The target is a DUF4189 domain-containing protein. Its site is a face of β-strands with a hydrophobic middle, bordered by loops and charged side chains.

Target sequence: MIIRTITLLLSLLAATSAMAEEGCPAGQIPAQAGAGVTSCGPIPQGYYQQNKKQPPRAAGKWLKTWGAVAVGILNDKPLYAVPVGLASEDAAKKEALDRCNKSGAKGCRPSTTFRNQCMSIGEPQIEGSPKPDGIIEFSRQPTEQLAKGAALRGCSEENPGAECKIIHTACSEQIFEKF

The starting design is a 66-residue helical minibinder: QMSLEELKEERDIKSKIFKRLLKRFLRAVREGKSEEVLDEIWNQLLEVQKQEDELDEQIAEAEAAQ

Backbone model:
Amino acid sequence: MIIRTITLLLSLLAATSAMAEEGCPAGQIPAQAGAGVTSCGPIPQGYYQQNKKQPPRAAGKWLKTWGAVAVGILNDKPLYAVPVGLASEDAAKKEALDRCNKSGAKGCRPSTTFRNQCMSIGEPQIEGSPKPDGIIEFSRQPTEQLAKGAALRGCSEENPGAECKIIHTACSEQIFEKF
Amino acid sequence: QMSLEELKEERDIKSKIFKRLLKRFLRAVREGKSEEVLDEIWNQLLEVQKQEDELDEQIAEAEAAQ
């Protein structure tokens, strides 16, 4: 009886800790003072272990990263370069363009950027090859599954009679940088 | 001031324009058009992408206010 009661109480305590902080969604706490757009942020490590509710001293910081897509033509087919994890939009565009050019593709240009989300490319194909003058679908979504689903649906809608394939999916997530 | 649904409709219109400009760009590359022609198409694509990004920001603000 006592052991079962303690187990149930421990389960409830774990659930309540996820929702408690200053009216923020589960897994978040109030953000830095003066950050008017983001009133909530992720829970820092060690937050609940402090005796006086100070934020924990961080061993580093989370950095938002960028991804980009560059596209060109190699052997009459679209070629894509999709770097992720770059420090800025311009760095992501430059890396994408550099990779595209190094492949030997013609007409390389950076076409799309994304930050803290996933990108998927839906390619219309005819008999297993890219459809000439097909409409390429770039989808930016919070998760890989959502990005793939949106890319397939958009590709199919824009390219009746083609078989749409996911040819690339990449996510540009936050990275932890040590001090 | 546009509703959330109107913002999403406008973003979808810009997305379709973007995709068709990309198709035109890739065709121009295959046809061996000059860099000047490629840049002209590309600049239209960049402008539509900027408009789409601005709409995405407005959609995010509208969703946060609900």

All structures and outcomes here are computed predictions, untested by experiment.

The binder's first helix lays Phe18 and Leu22 against target Phe138, and Leu26 and Val29 against target Ile73, while its basic residues meet target Asp133, Glu137 and Glu158. The second helix rests Trp42 along target residues 109 to 111 and offers carboxylates to target Arg109 and Arg140. Throughout, residues numbered above 66 are the target's and the rest are the binder's. Each mutant is built on the running best, initially the starting design, and compared with it.

As far as predicted binding goes, D56V is neutral. Valine gives up Asp56's salt bridge to target Arg140 and finds no lasting partner. The bridge seems dispensable, perhaps because binder Asp53 also pairs with that arginine. The starting design stays.

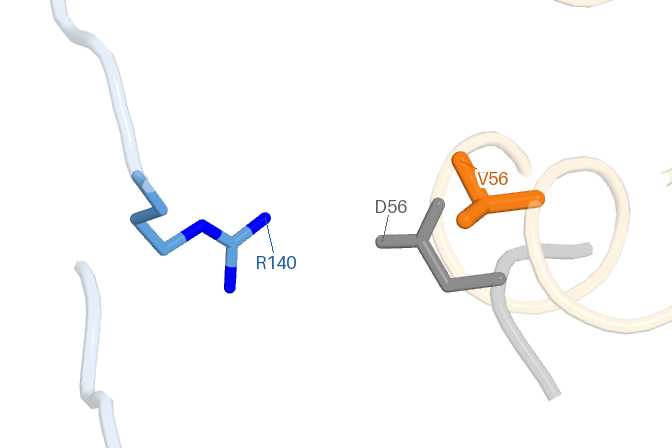
D56V beside target Arg140, with the old side chain gray, the new one orange and target residues blue. Throughout, dashed lines are the polar contacts of just the one model drawn; the description keeps to bonds found in a majority of the models.

When it comes to K16Q+L26F, modelled binding stays about where it was. Gln16 hydrogen-bonds to target Glu158, which the lysine only grazed, and Phe26 extends leucine's contacts with Val71 and Ile73 to Pro78 and Tyr80. Losing Arg20's salt bridge and Gln49's hydrogen bond may offset these gains. Neither replacement is kept.

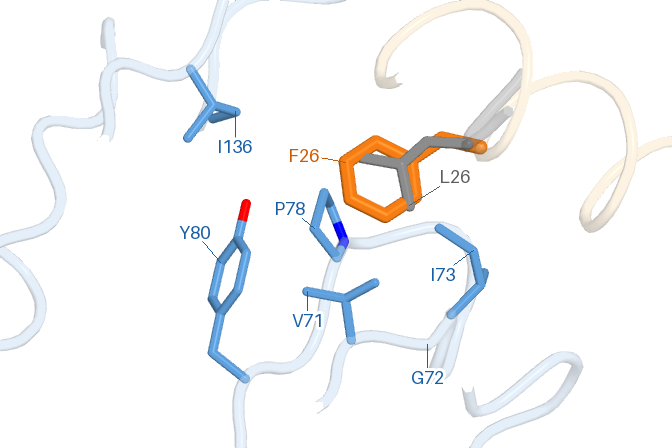
L26F among target Val71, Ile73, Pro78 and Tyr80.

Under L45M, interaction with the target is predicted to be favoured, and this mutant becomes the running best. Methionine, like leucine, only brushes target Ser111, so the contacts do not explain the gain.

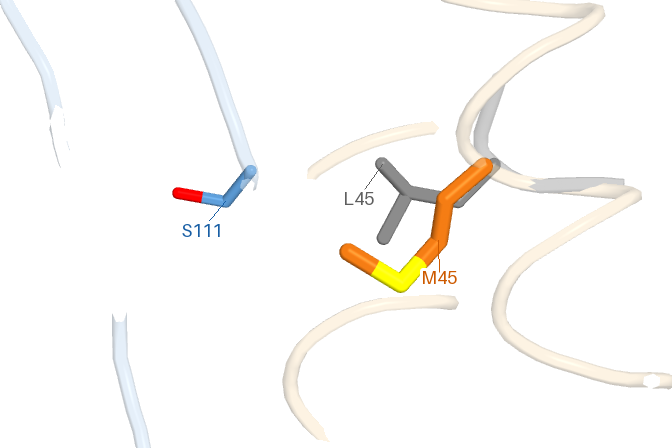
L45M next to target Ser111.

Mutant L22W is computed to be strongly affinity-lowering and is dropped. Leu22 sits against target Phe138, whereas with tryptophan the binder cannot be placed reliably. The indole is probably too large for this space.

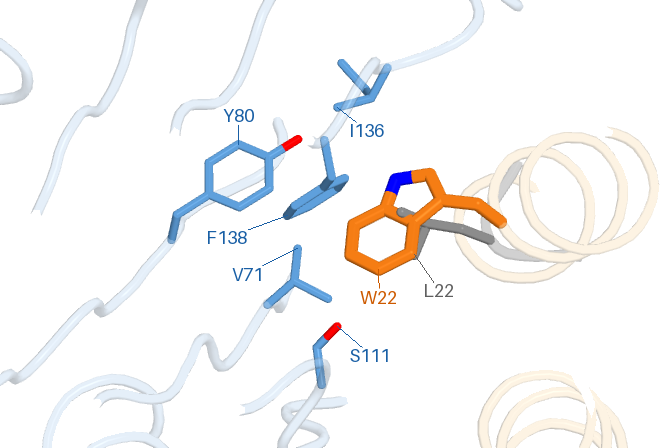
L22W with target Val71, Tyr80, Ile136 and Phe138.

If F18Y+K23N is introduced, the predicted verdict is impairment, so the pair is set aside. Tyr18 trades phenylalanine's packing against target Ser111 and Phe138 for a hydrogen bond to the Ser111 backbone. Asn23 keeps lysine's neighbours and bonds to the backbone of Asp133 and Gly134, but removes a positive charge beside an acidic residue. Either replacement could be responsible.

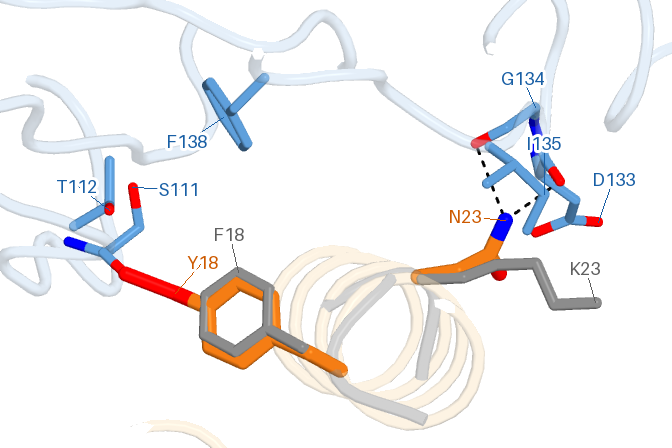
F18Y+K23N with target Ser111, Asp133, Gly134 and Phe138.

F18L+R30A appears detrimental to modelled binding and is not kept. Leu18 loses the ring's hold on target Ser111 and Phe138. Ala30 hardly reaches Ile73, where arginine lay against Ile73 and Asp76 and paired with Asp133. Both shorter side chains give up contact, so the cost may be shared.

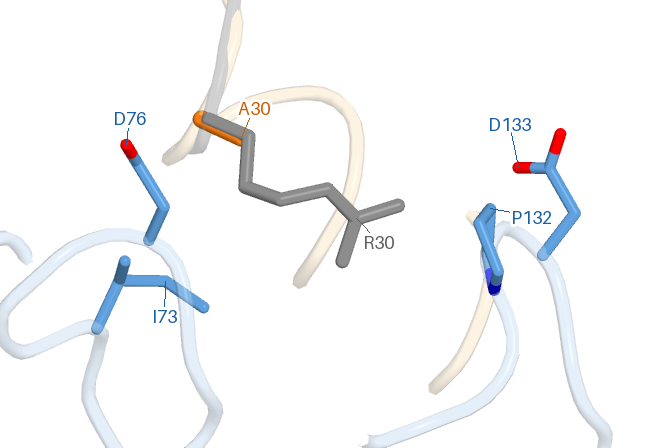
R30A near target Ile73, Asp76 and Asp133.

For expected binding, F18I+F25Q is detrimental, leaving the running best unchanged. Ile18, like leucine, makes no stable contact, while Gln25 still lies against target Arg109. Binder Trp42 also loses its hydrogen bond to the Pro110 backbone. An aromatic ring may suit position 18 better, though neither mutant tests that alone.

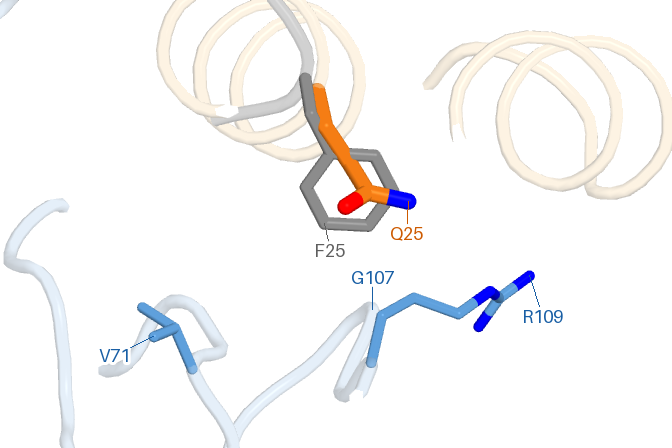
F25Q with target Val71, Gly107 and Arg109.

With F18Y+W42Y, predicted binding gets better, and both replacements join L45M in the running best. Tyr18 leaves target Phe138 but stays against Ser111 and bonds to its backbone. Tyr42 preserves tryptophan's contacts with Arg109 and Pro110, including the backbone hydrogen bond. Since F18Y fares worse alongside K23N, its partner evidently matters, but neither replacement can take sole credit.

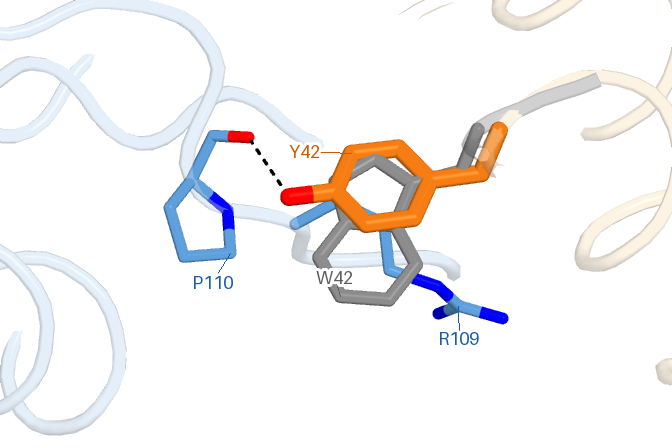
W42Y beside target Arg109 and Pro110.

Under F25Y+D56V, the modelled interaction is essentially unaffected, and the pair is not carried forward. Tyr25 retains the ring's contacts with target Gly107 and Arg109 and adds a hydrogen bond to the Gly107 backbone. Val56 again forfeits the Arg140 bridge. As D56V alone is neutral, the added hydroxyl probably contributes little.

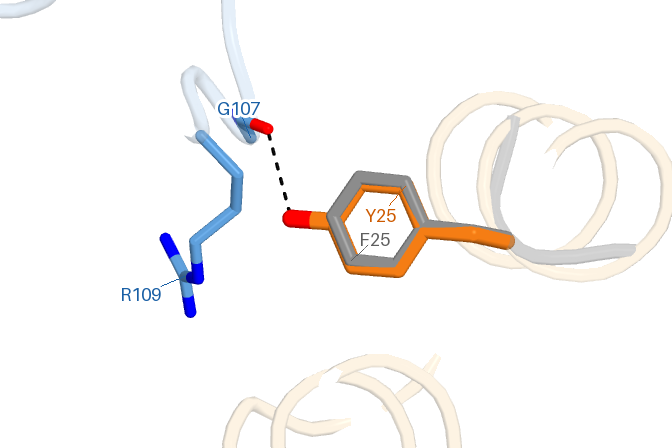
F25Y beside target Gly107 and Arg109.

Mutant L38Q is predicted to be affinity-preserving, and the running best keeps its leucine. Both side chains merely skim target Gly107 and Arg109, which may be why a polar residue is tolerated, even though binder Phe25 slips off Gly107.

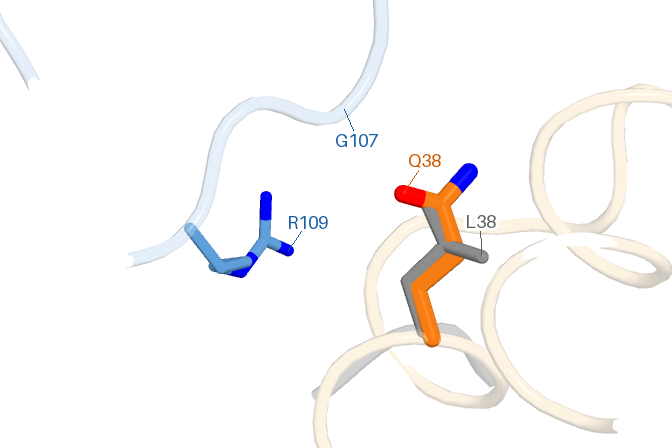
L38Q near target Gly107 and Arg109.

Introducing R20K+R30W brings a computed verdict of severe impairment, and it is discarded. Lys20 fails to keep arginine's bridge to target Glu158, and binder Lys19 loses its own. Trp30 hydrogen-bonds to Asp76 but abandons Ile73 and the Asp133 bridge. Weaker pairing with this acidic border is a plausible cause.

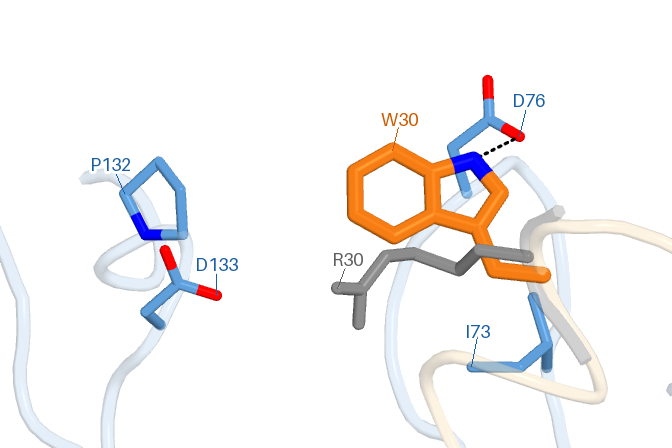
R30W with target Ile73, Asp76 and Asp133.

V29W appears highly detrimental to predicted binding, so valine stays. Val29 nestles among target Ile73, Lys106 and Gly107, and the mutant yields no trustworthy arrangement of the complex. A niche so close to the target's backbone probably cannot take an indole.

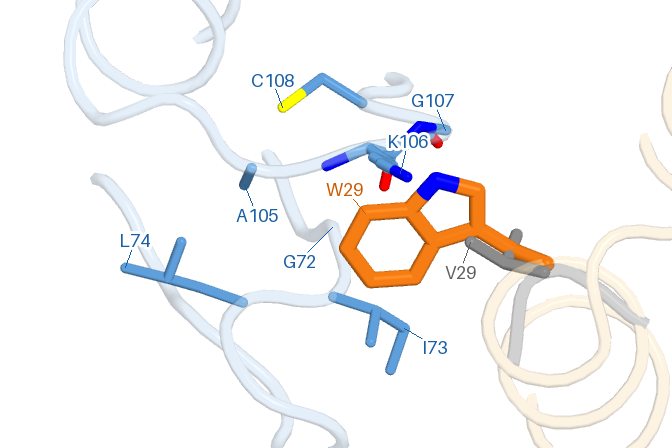
V29W laid onto the earlier design's pose, with target Ile73, Lys106 and Gly107.

As far as modelled binding goes, L26Y+R27N is very detrimental and is dropped. Tyr26 reaches target Pro78 and Tyr80 as well as Val71 and Ile73, much as phenylalanine does. Asn27 loses a marginal contact with Asp133, and binder Arg30 loses its bridge there. Burying a hydroxyl may be costly, although the lost charge could also matter.

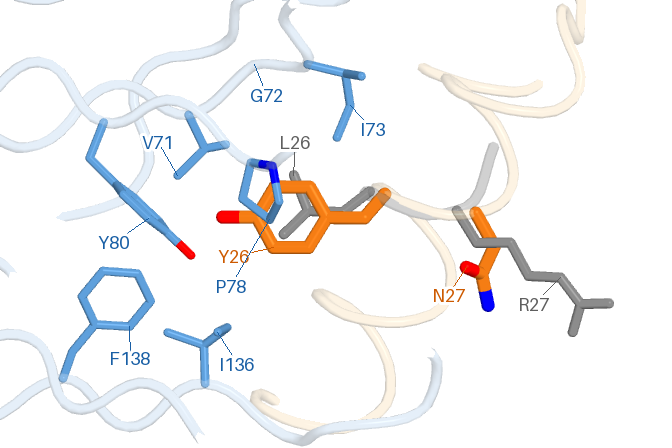
L26Y+R27N with the old binder laid onto the new pose, showing target Val71, Ile73, Pro78 and Tyr80.

When it comes to F25I+E35R, expected binding gets worse, and neither is retained. Ile25 keeps contact with target Arg109 but not Gly107, and binder Tyr42 loses its bond to Pro110. Arg35 replaces a carboxylate paired with Arg109 by a like charge, which plausibly contributes.

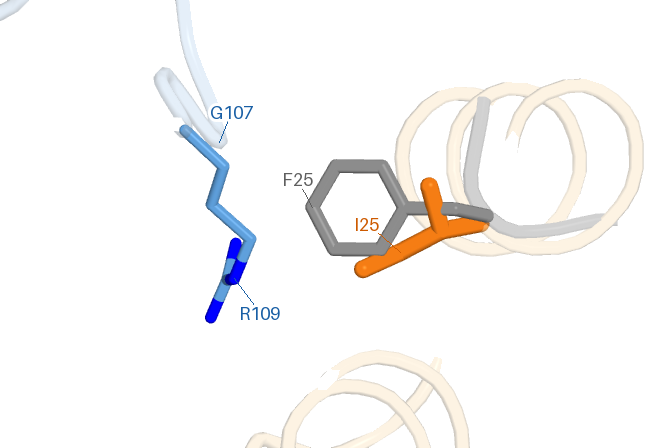
F25I beside target Gly107 and Arg109.

Under D56N, the interaction is predicted to be largely unaffected, so the running best stands. The neutral amide only grazes target Arg140 where aspartate formed a salt bridge. As with valine, this charge seems to matter little.

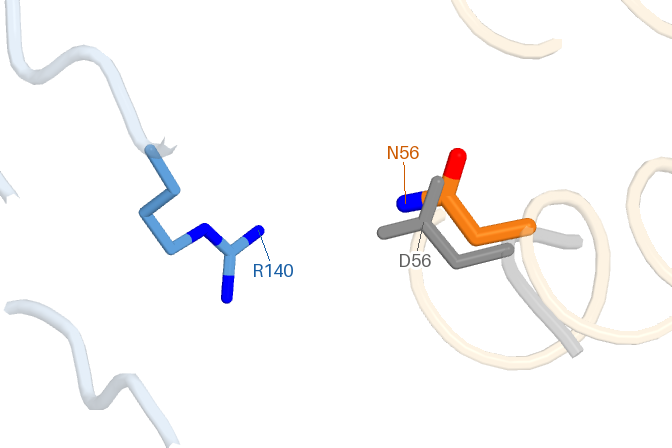
D56N next to target Arg140.

Mutant L26S+D39T is modelled as sharply affinity-lowering and is discarded. It removes both leucine's hydrophobic cover of target Val71 and Ile73 and aspartate's charge pairing with Arg109. No reliable complex emerges, and either loss might account for that.

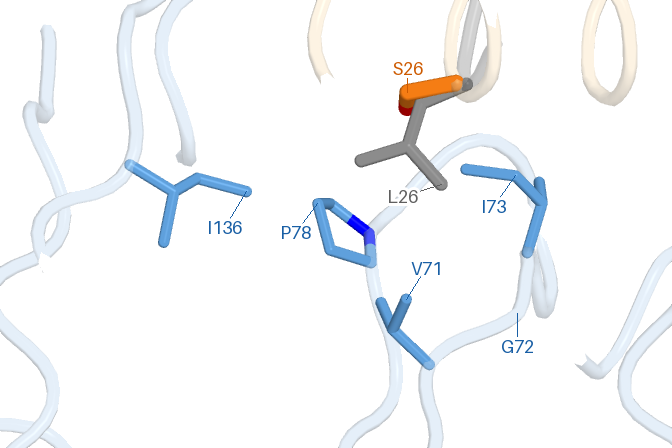
L26S laid onto the earlier design's pose, with target Val71, Ile73 and Pro78.

If L26I+Q49H is introduced, the predicted verdict is no real change, and the pair is not adopted. Ile26 keeps target Val71 and Ile73 and adds Pro78. His49 exchanges glutamine's bond to the Ser111 backbone for packing and hydrogen bonds with Thr112 and Thr113. Possibly cancelling this, binder Arg30 loses its Asp133 bridge and binder Arg11 comes close to the like-charged Arg140.

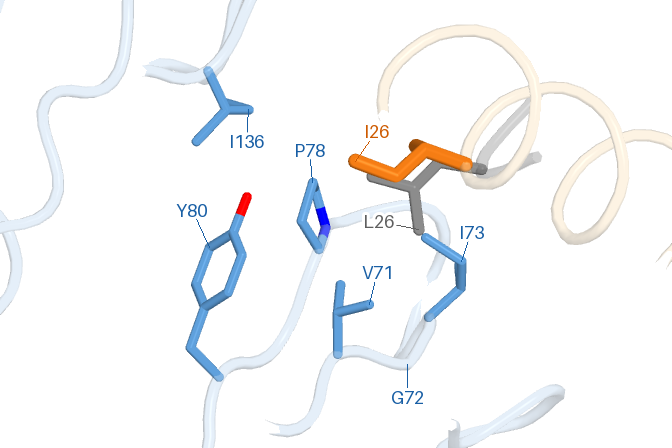
L26I among target Val71, Ile73 and Pro78.

Y42S+L46I appears beneficial to computed binding and becomes the running best. Ser42 gives up tyrosine's packing against target Pro110 but keeps the backbone hydrogen bond and the contact with Arg109. Ile46 settles onto Pro110, Ser111 and Thr112, where leucine had no lasting contact. Binder Tyr18 and Leu22 gain Phe138 and Ile136 respectively, although Arg20's bridge is lost. The smaller serine may let the helix sit closer, but the replacements are not tested separately.

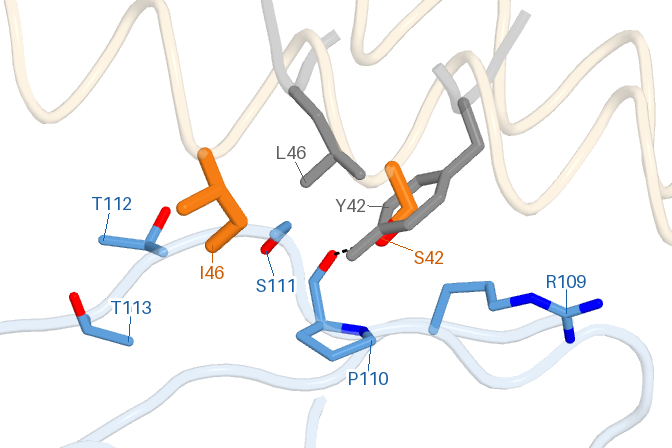
Y42S+L46I along target Arg109, Pro110, Ser111 and Thr112.

The best design overall carries F18Y+Y42S+L45M+L46I and is predicted to bind far better than the start, with a confidently modelled interface.

Final sequence: QMSLEELKEERDIKSKIYKRLLKRFLRAVREGKSEEVLDEISNQMIEVQKQEDELDEQIAEAEAAQ

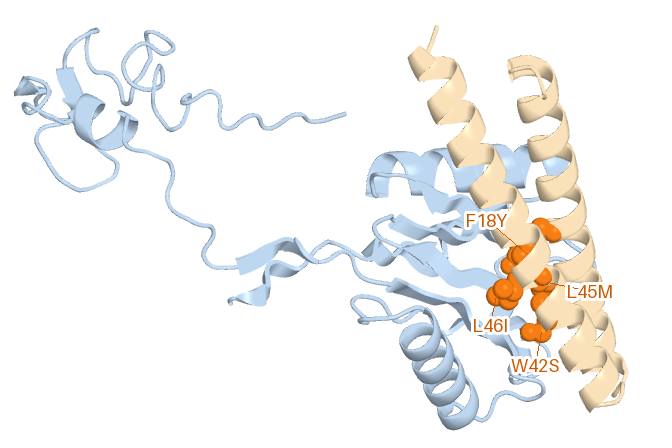
The whole final complex, with the target pale blue, the binder pale orange and side chains that differ from the start as orange spheres.

The predictions favour a first helix with closely sized hydrophobic side chains: Leu22 against target Ile136 and Phe138, Val29 by Ile73 and Gly107, and leucine, isoleucine or phenylalanine at 26. Aromatic rings seem preferred at 18, beside Ser111, and at 25, against Arg109. On the second helix, they favour Met45 and the pair Ser42 and Ile46 along the target's 109 to 112 strand. Around this core the charges are complementary, with binder Glu35 and Asp39 at Arg109, Glu52 and Asp53 at Arg140, and Lys19, Lys23 and Arg30 toward the acidic border. Positions 38 and 56 tolerate the replacements tried.

The clearest thing to avoid is tryptophan at 22 or 29. On the less direct evidence of paired replacements, the predictions also disfavour a hydroxyl at 26, removing the carboxylates facing Arg109, and replacing Arg30 with alanine or tryptophan.